The target was the DNA-deoxyinosine glycosylase from Helicobacter, an enzyme that removes deaminated adenine from DNA; the sequence used may be one domain of it. Its sequence was: MLKRGFEPIFNNESEVLILGSFPSKMSFEIGFYYGNPRNRFWKMLQDFFKVELVSVEAKKDFLLHYRIALWDIVCLGSNMQGDKESSMDKTLLATEISDLEALLAKTQIKTILCNGKKAYFLLNKYYPHLKDMAKSLPSTSPANVRFDSKQWEVELVSKSNF

The binder was a helical miniprotein of 75 residues, and it began as: MTKEEQKQLNLLVEERVEFAVIVQRLENEKLTEEYMNAFFEYFFEEMKYELGNKFSEEEIFKTFKKSFEEYKKEQ

Co-folded model of the target and the binder:
Amino acid sequence: MLKRGFEPIFNNESEVLILGSFPSKMSFEIGFYYGNPRNRFWKMLQDFFKVELVSVEAKKDFLLHYRIALWDIVCLGSNMQGDKESSMDKTLLATEISDLEALLAKTQIKTILCNGKKAYFLLNKYYPHLKDMAKSLPSTSPANVRFDSKQWEVELVSKSNF
Amino acid sequence: MTKEEQKQLNLLVEERVEFAVIVQRLENEKLTEEYMNAFFEYFFEEMKYELGNKFSEEEIFKTFKKSFEEYKKEQ
């Protein structure tokens, strides 16, 4: 299977969705959201909430404890490599938009924090009716040399008091 | 520009071009120069800021176009 995408992390008490665009190749190869050691996402949360976030299990437990859901708006790739029909066009057409409406229906999400402008672009394009609950925050990607966690911290401060 | 600066420019630009190609596939659009220019315009201020304001528009665009043309060859 050649899909570059992760299952959403949530439970029925999730209140905030953190939404990326799609996993980087390195994060996908490592096997979890924002897995590139140079990505600032987990370190930012670890430092702000004063917890250790080393294992996948610790990261999932953290997210669920603080009622934070995590997903990406795009799943890249396809199942076309060993499928009955494999072509460049079919591979490209297998790219999917995540069903945010289904996620919202199962949760208490009232705020969507987009990790970077790419996720925010797609949200506004495919889910324009959700724009009022969405905010674009600085990308945690190592490519963002101007990353400053302040804007993230402002949005998450109520969670740090939970 | 230093080798590290060039690497940072390439990485950030390649992320945006890959995104533009993904959107093109979702929308079944053609990878035209007009398509490229629309995405460059949309992301330029963000890219400039995220790169520390160290690169001119011309430097960013040249890198963006080069990366875009590489994807176009794969069509």

Everything reported here about structure or binding was computed by a model; nothing was measured, and whether any of these designs binds in reality is unknown.

In its modelled pose, the starting design laid its first two helices against the target. Helix 1 supplied most of the contact. Near its start, Q8 and L12 rested against the target's V145 and A143, and E15 hydrogen-bonded to S141. Further along, F19 sat among K118, F121 and L122, I22 met F22 and L76, and L26 lay against T95 and I97. E27 formed a salt bridge with K125 and a hydrogen bond to Y126, while E18 paired with R4. R16, a positive residue, sat close to the target's K118, which carries the same charge. Helix 2 ran beside K117 and F121 through F39, Y42, F43 and E46, and ended with Y49 against R146 and E50 against N144. The backbone of E50 was also hydrogen-bonded to that of V145.

The first variant carried three edits, L26V in helix 1 with Y42H and E46D in helix 2. Bearing these substitutions, the binder was predicted to bind the target more strongly than the starting design. V26 kept I97, lost T95 and gained Y126. H42 still touched F121 but no longer K117, to which the backbone of Y42 had been hydrogen-bonded. D46 stayed against K117 without the hydrogen bond that the side chain of E46 had made to that residue's backbone. Nearby, I22 gained V74, and F43 exchanged K118 for F121. The contacts do not show which edit helped, and the three were not separated. All three were carried forward.

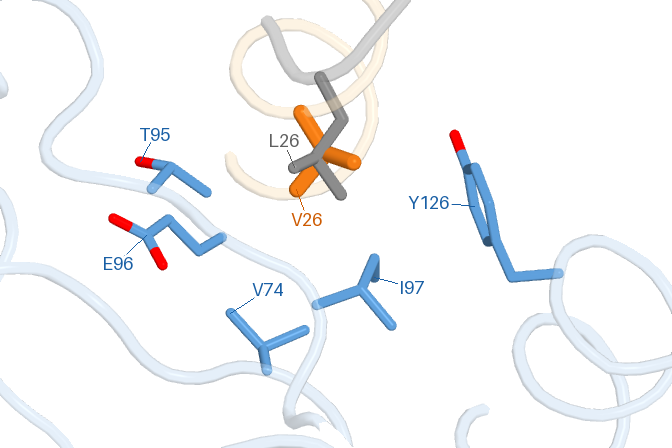
Close-up of L26V, with the old side chain in gray, the new one in orange and the target's V74, T95, E96, I97 and Y126 in blue. The close-ups each come from a single predicted structure, whose polar contacts are dashed; the text goes by what most predictions agree on, which may be fewer bonds.

The next variant made a single edit in helix 1, R16W. Its interface was predicted to be far better than that of the best design so far. R16 had lain against the target's K118, two positive charges side by side; W16 covered the same lysine with a large, uncharged aromatic ring. Relief of that repulsion probably contributed. The pose shifted a little, and E27 lost its hydrogen bond to Y126, evidently a tolerable cost in the model. R16W was carried forward.

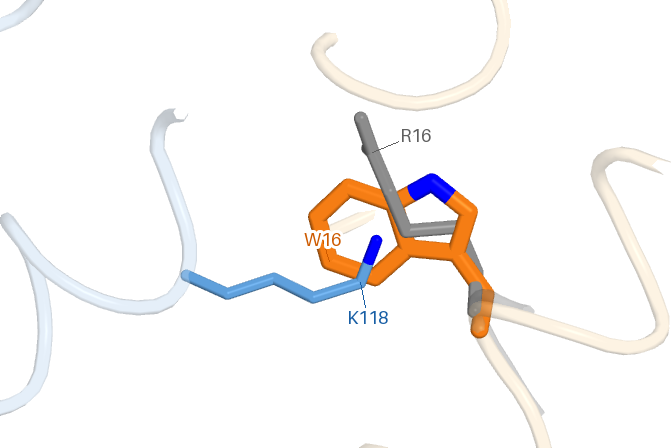
Close-up of R16W beside the target's K118.

Three edits then came together: E15R and Q24V in helix 1, and E74D in helix 3. With them made, binding was likely to be far poorer than that of the best design so far, and the model could not place the variant with any confidence. Before the change, E15 had hydrogen-bonded to the target's S141, Q24 had made no lasting contact, and E74 had only grazed K84. E15R reversed a charge at the one firm contact among them, but the edits were not tested apart, so the blame cannot be assigned. None was kept.

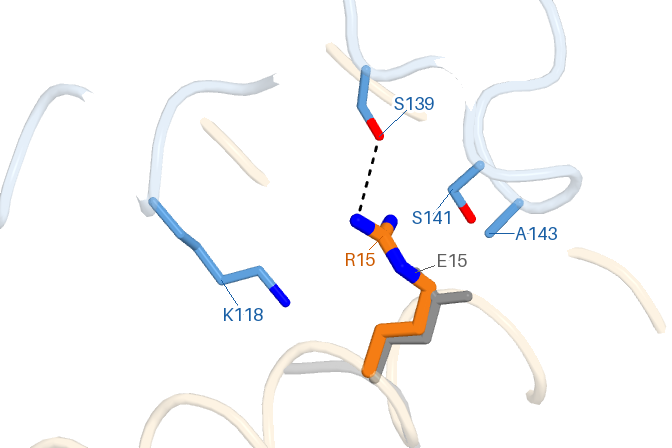
Close-up of E15R, with the target's K118, S139, S141 and A143.

F19L, in the middle of helix 1, was tried alone. Bearing this substitution, the binder was predicted to bind with about the same strength as the best design so far. F19 had touched K118, F121 and L122; L19 kept the first and last but gave up F121. In the shifted pose H42 also left F121, while E18 reached F22, I22 reached L76 and E27 regained its hydrogen bond to Y126. Leucine, also greasy, was probably an adequate substitute here. The design kept F19.

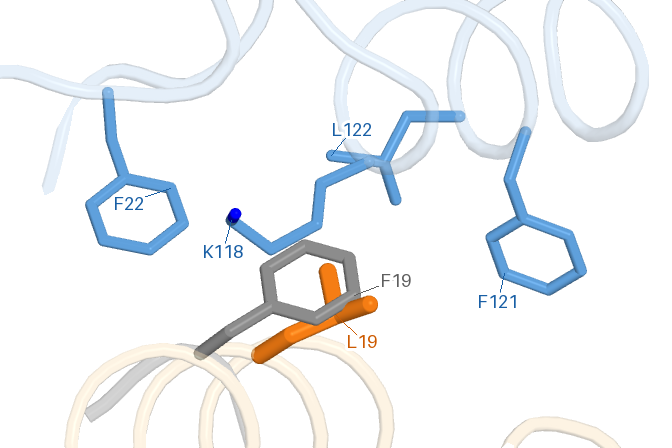
Close-up of F19L, with the target's F22, K118, F121 and L122.

Near the start of helix 1, Q8K was tested next. The interface of this variant was likely equal to that of the best design so far. Q8 had rested against the target's V145, whereas K8 only skimmed it after a small shift in pose. Since most of that contact could go without a predicted penalty, it probably contributed little. Q8 stayed in place.

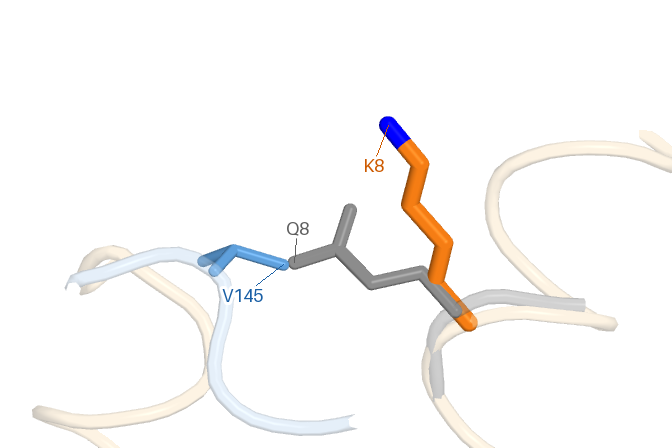
Close-up of Q8K beside the target's V145.

L31A changed a residue in the loop after helix 1. With the edit made, binding was likely to be comparable to that of the best design so far. Neither L31 nor A31 held any lasting contact with the target, so trimming the side chain took nothing from the interface, which fits the result. L31 was retained.

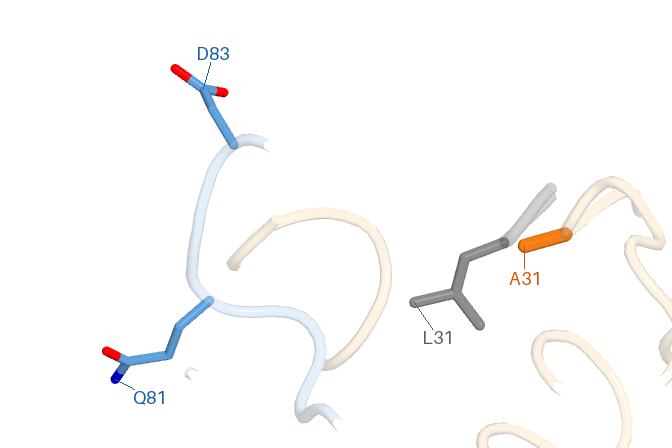
Close-up of L31A, with the target's Q81 and D83.

In the same loop, N28F replaced a small polar residue with a large aromatic one. Bearing it, the binder was predicted to bind about as strongly as the best design so far. N28 had just reached the target's L93, and F28 found no dependable partner despite its size. Elsewhere, E18 formed a salt bridge with R4, with no visible benefit to the prediction. The added ring was probably too poorly engaged to matter. N28 remained.

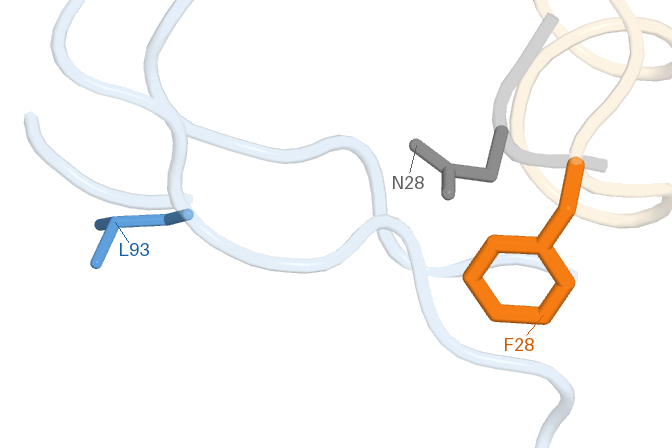
Close-up of N28F beside the target's L93.

E74R reversed a charge in helix 3. The predicted interface was about equal to that of the best design so far. E74 had made only marginal contact with the target's K84, and R74 made none that lasted. A side chain so lightly engaged probably had little influence on binding, whatever its charge. E74 was kept.

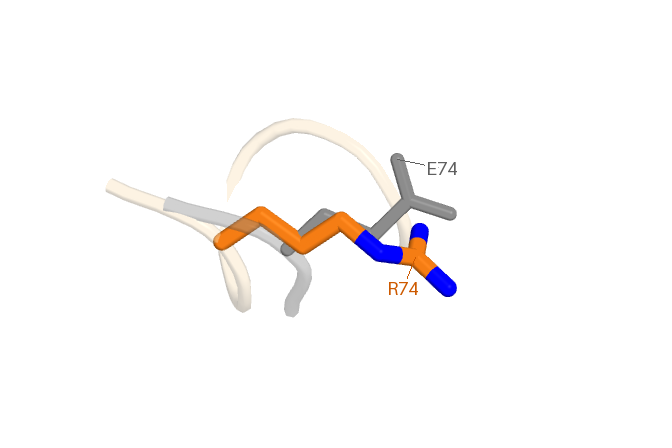
Close-up of E74R, where no target residue lies close enough to be drawn.

The following variant combined E18R and F19Y in helix 1 with Y71N in helix 3. With these made, binding was likely to be far poorer than that of the best design so far, and no trustworthy pose emerged. Previously E18 had lightly touched the target's N79, F19 had sat against K118, F121 and L122, and Y71 had covered M80. The variant reversed one charge, put a hydroxyl on a buried-facing ring and removed another ring altogether. Any of these might have hurt, and the trial could not tell them apart. All three were dropped.

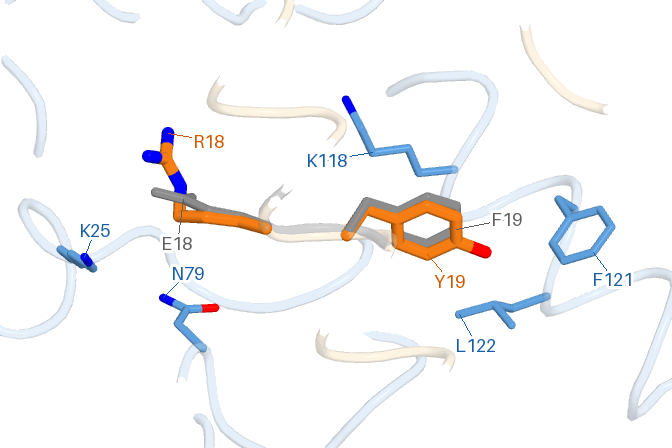
Close-up of F19Y and E18R, with the variant laid onto the earlier design's pose and the target's K25, N79, K118, F121 and L122 shown.

F43Y and E50V in helix 2 were then joined with E74P in helix 3. Bearing the three substitutions, the binder was predicted to bind far more weakly than the best design so far, again without a pose that could be relied on. F43 had lain against the target's F121, and E50 against N144 with its backbone tied to V145, while E74 was only marginally engaged. Proline commonly disrupts helices, so E74P is a plausible contributor, but the trial did not isolate it. The best design so far was unchanged.

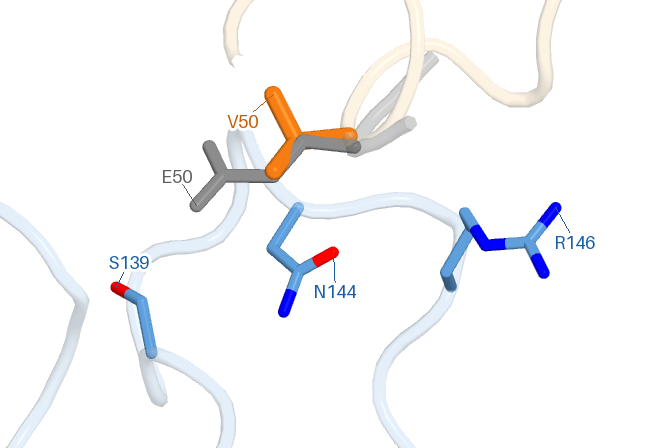
Close-up of E50V, with the target's S139, N144 and R146.

V26N returned to helix 1. The interface of this variant was likely worse than that of the best design so far. V26 had touched T95, I97 and Y126. N26 hydrogen-bonded to T95 and Y126 and stayed against both, but lost I97. E18 and F19 gained contact with F22, E18 also paired with R4, and H42 left F121. These gains evidently did not compensate, probably because a polar side chain suits the greasy surroundings of I97 poorly. V26 was kept.

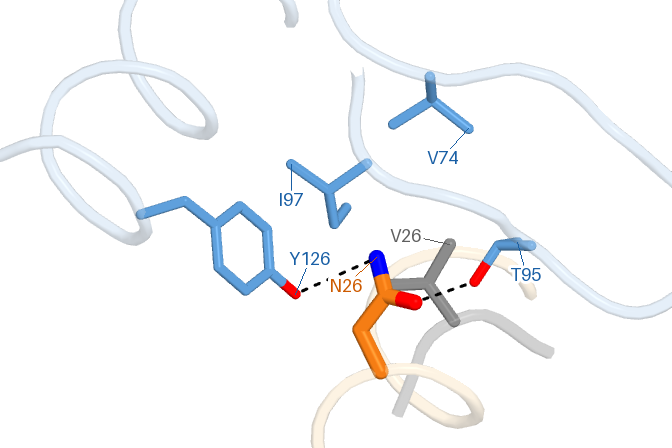
Close-up of V26N, with the target's V74, T95, I97 and Y126.

Another set of three followed: E15Y and R25T in helix 1, and D46Y in helix 2. With them made, binding was likely to be far poorer than that of the best design so far, and the variant had no dependable pose. The edits replaced E15, hydrogen-bonded to the target's S141; R25, resting against S78; and D46, in a salt bridge with K117. Two negative charges and one positive charge were lost at once, and their separate effects remain unknown. None was carried forward.

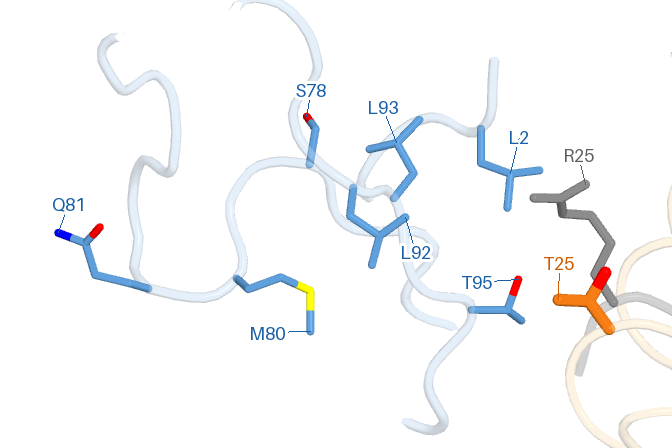
Close-up of R25T, with the target's L2, S78, M80, Q81, L92, L93 and T95.

E50L was made alone, near the end of helix 2. Bearing it, the binder was predicted to bind with roughly the same strength as the best design so far. L50 still rested against the target's N144, and the backbone hydrogen bond to V145 persisted. That bond does not involve the side chain, which probably explains why the swap mattered so little. E50 was retained.

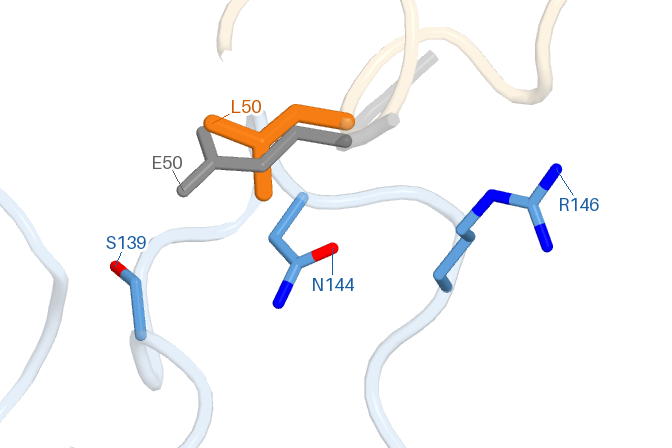
Close-up of E50L, with the target's S139, N144 and R146.

L12W enlarged a residue in the first half of helix 1. The interface was predicted to be far worse than that of the best design so far. W12 still lay against the target's A143, as L12 had, but its neighbors suffered: Q8 lost V145, L11 lost A143 and F19 lost F121. The indole was probably too bulky for this close-fitting spot. L12 stayed.

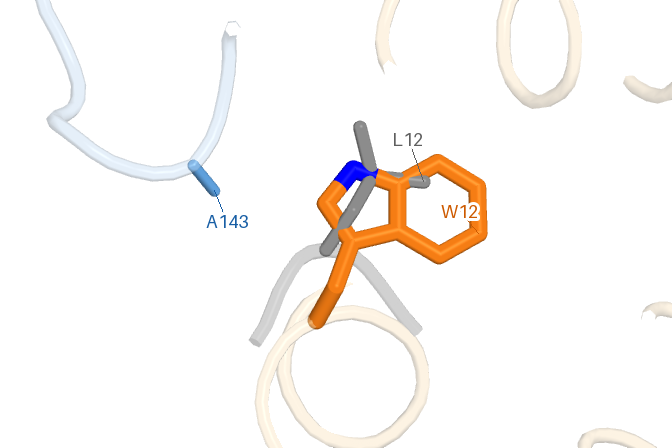
Close-up of L12W beside the target's A143.

N53K altered the loop after helix 2. With the edit made, binding was likely to be poorer than that of the best design so far. N53 had made only slight contact with the target's R146, and K53 made none that lasted. Lysine brought a second positive charge towards that arginine, so repulsion is a reasonable inference. N53 was kept.

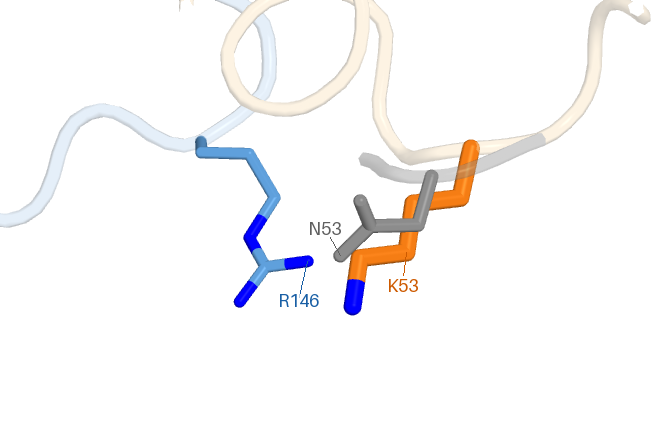
Close-up of N53K beside the target's R146.

V26L put a larger greasy side chain at position 26. Bearing this substitution, the binder was predicted to bind the target more strongly than the best design so far. L26 kept T95, I97 and Y126 and added L122. As the pose shifted, E18 met F22, R25 met T95 and E27 regained its hydrogen bond to Y126, though H42 lost F121. The longer side chain probably filled the greasy site more fully. This edit restored the starting residue, which suggests that L26V was not what had helped the first variant. V26L was carried forward.

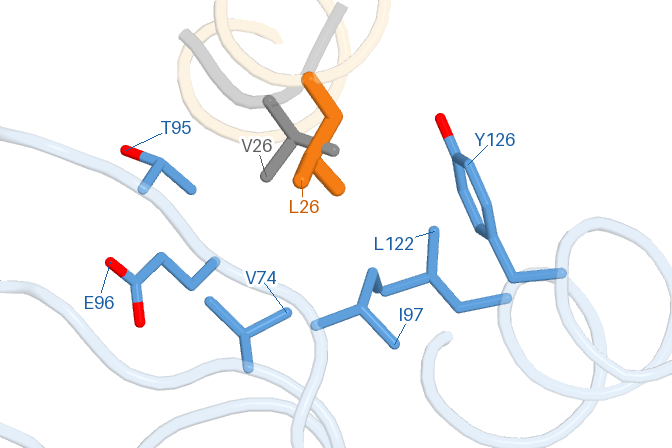
Close-up of V26L, with the target's V74, T95, E96, I97, L122 and Y126.

That variant was the overall best, predicted to bind far more strongly than the starting design, from which it differed by R16W, Y42H and E46D. Its sequence was: MTKEEQKQLNLLVEEWVEFAVIVQRLENEKLTEEYMNAFFEHFFEDMKYELGNKFSEEEIFKTFKKSFEEYKKEQ

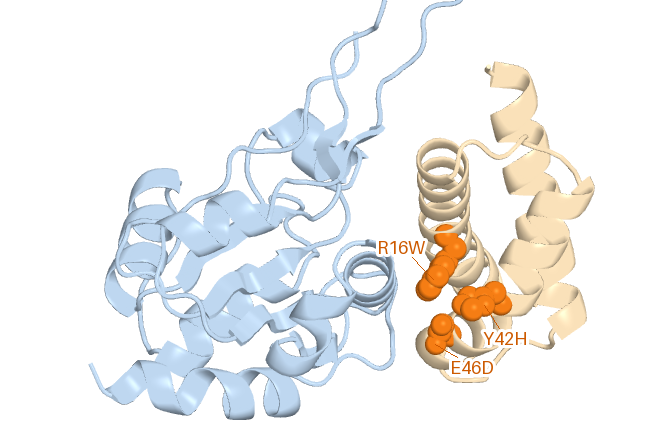
The whole final complex, with the target in pale blue, the binder in pale orange and the side chains that differ from the start as orange spheres.

Taken together, the predictions favored a binder whose helix 1 presented a greasy face to this target. Position 26 was the clearest case: among T95, I97, L122 and Y126, leucine was preferred to valine, and valine to asparagine. Position 19 wanted a greasy side chain against K118 and L122, and either phenylalanine or leucine served. Position 12 called for leucine, since tryptophan was too much beside A143. At position 16, by contrast, tryptophan was strongly preferred to arginine over K118.

The target's surface here is rich in positive charge, and the binder's acids answered it. E27 paired with K125, and D46 with K117, although E27 was never varied and E46D was tested only in company. E15, bonded to S141, also seems worth keeping, but both of its replacements failed alongside other edits. The predictions advised against arginine next to K118 and lysine near R146.

Other positions were forgiving. Q8K, N28F, L31A, E50L and E74R each made little predicted difference, so the side chains there offer room for change, though E74P, tried only in a failed combination, remains a doubtful choice in a helix. What this target appears to want is a well-fitted greasy ridge along helix 1, an aromatic cover over K118, and acids facing K117 and K125, without excess bulk at A143 or added positive charge beside its own.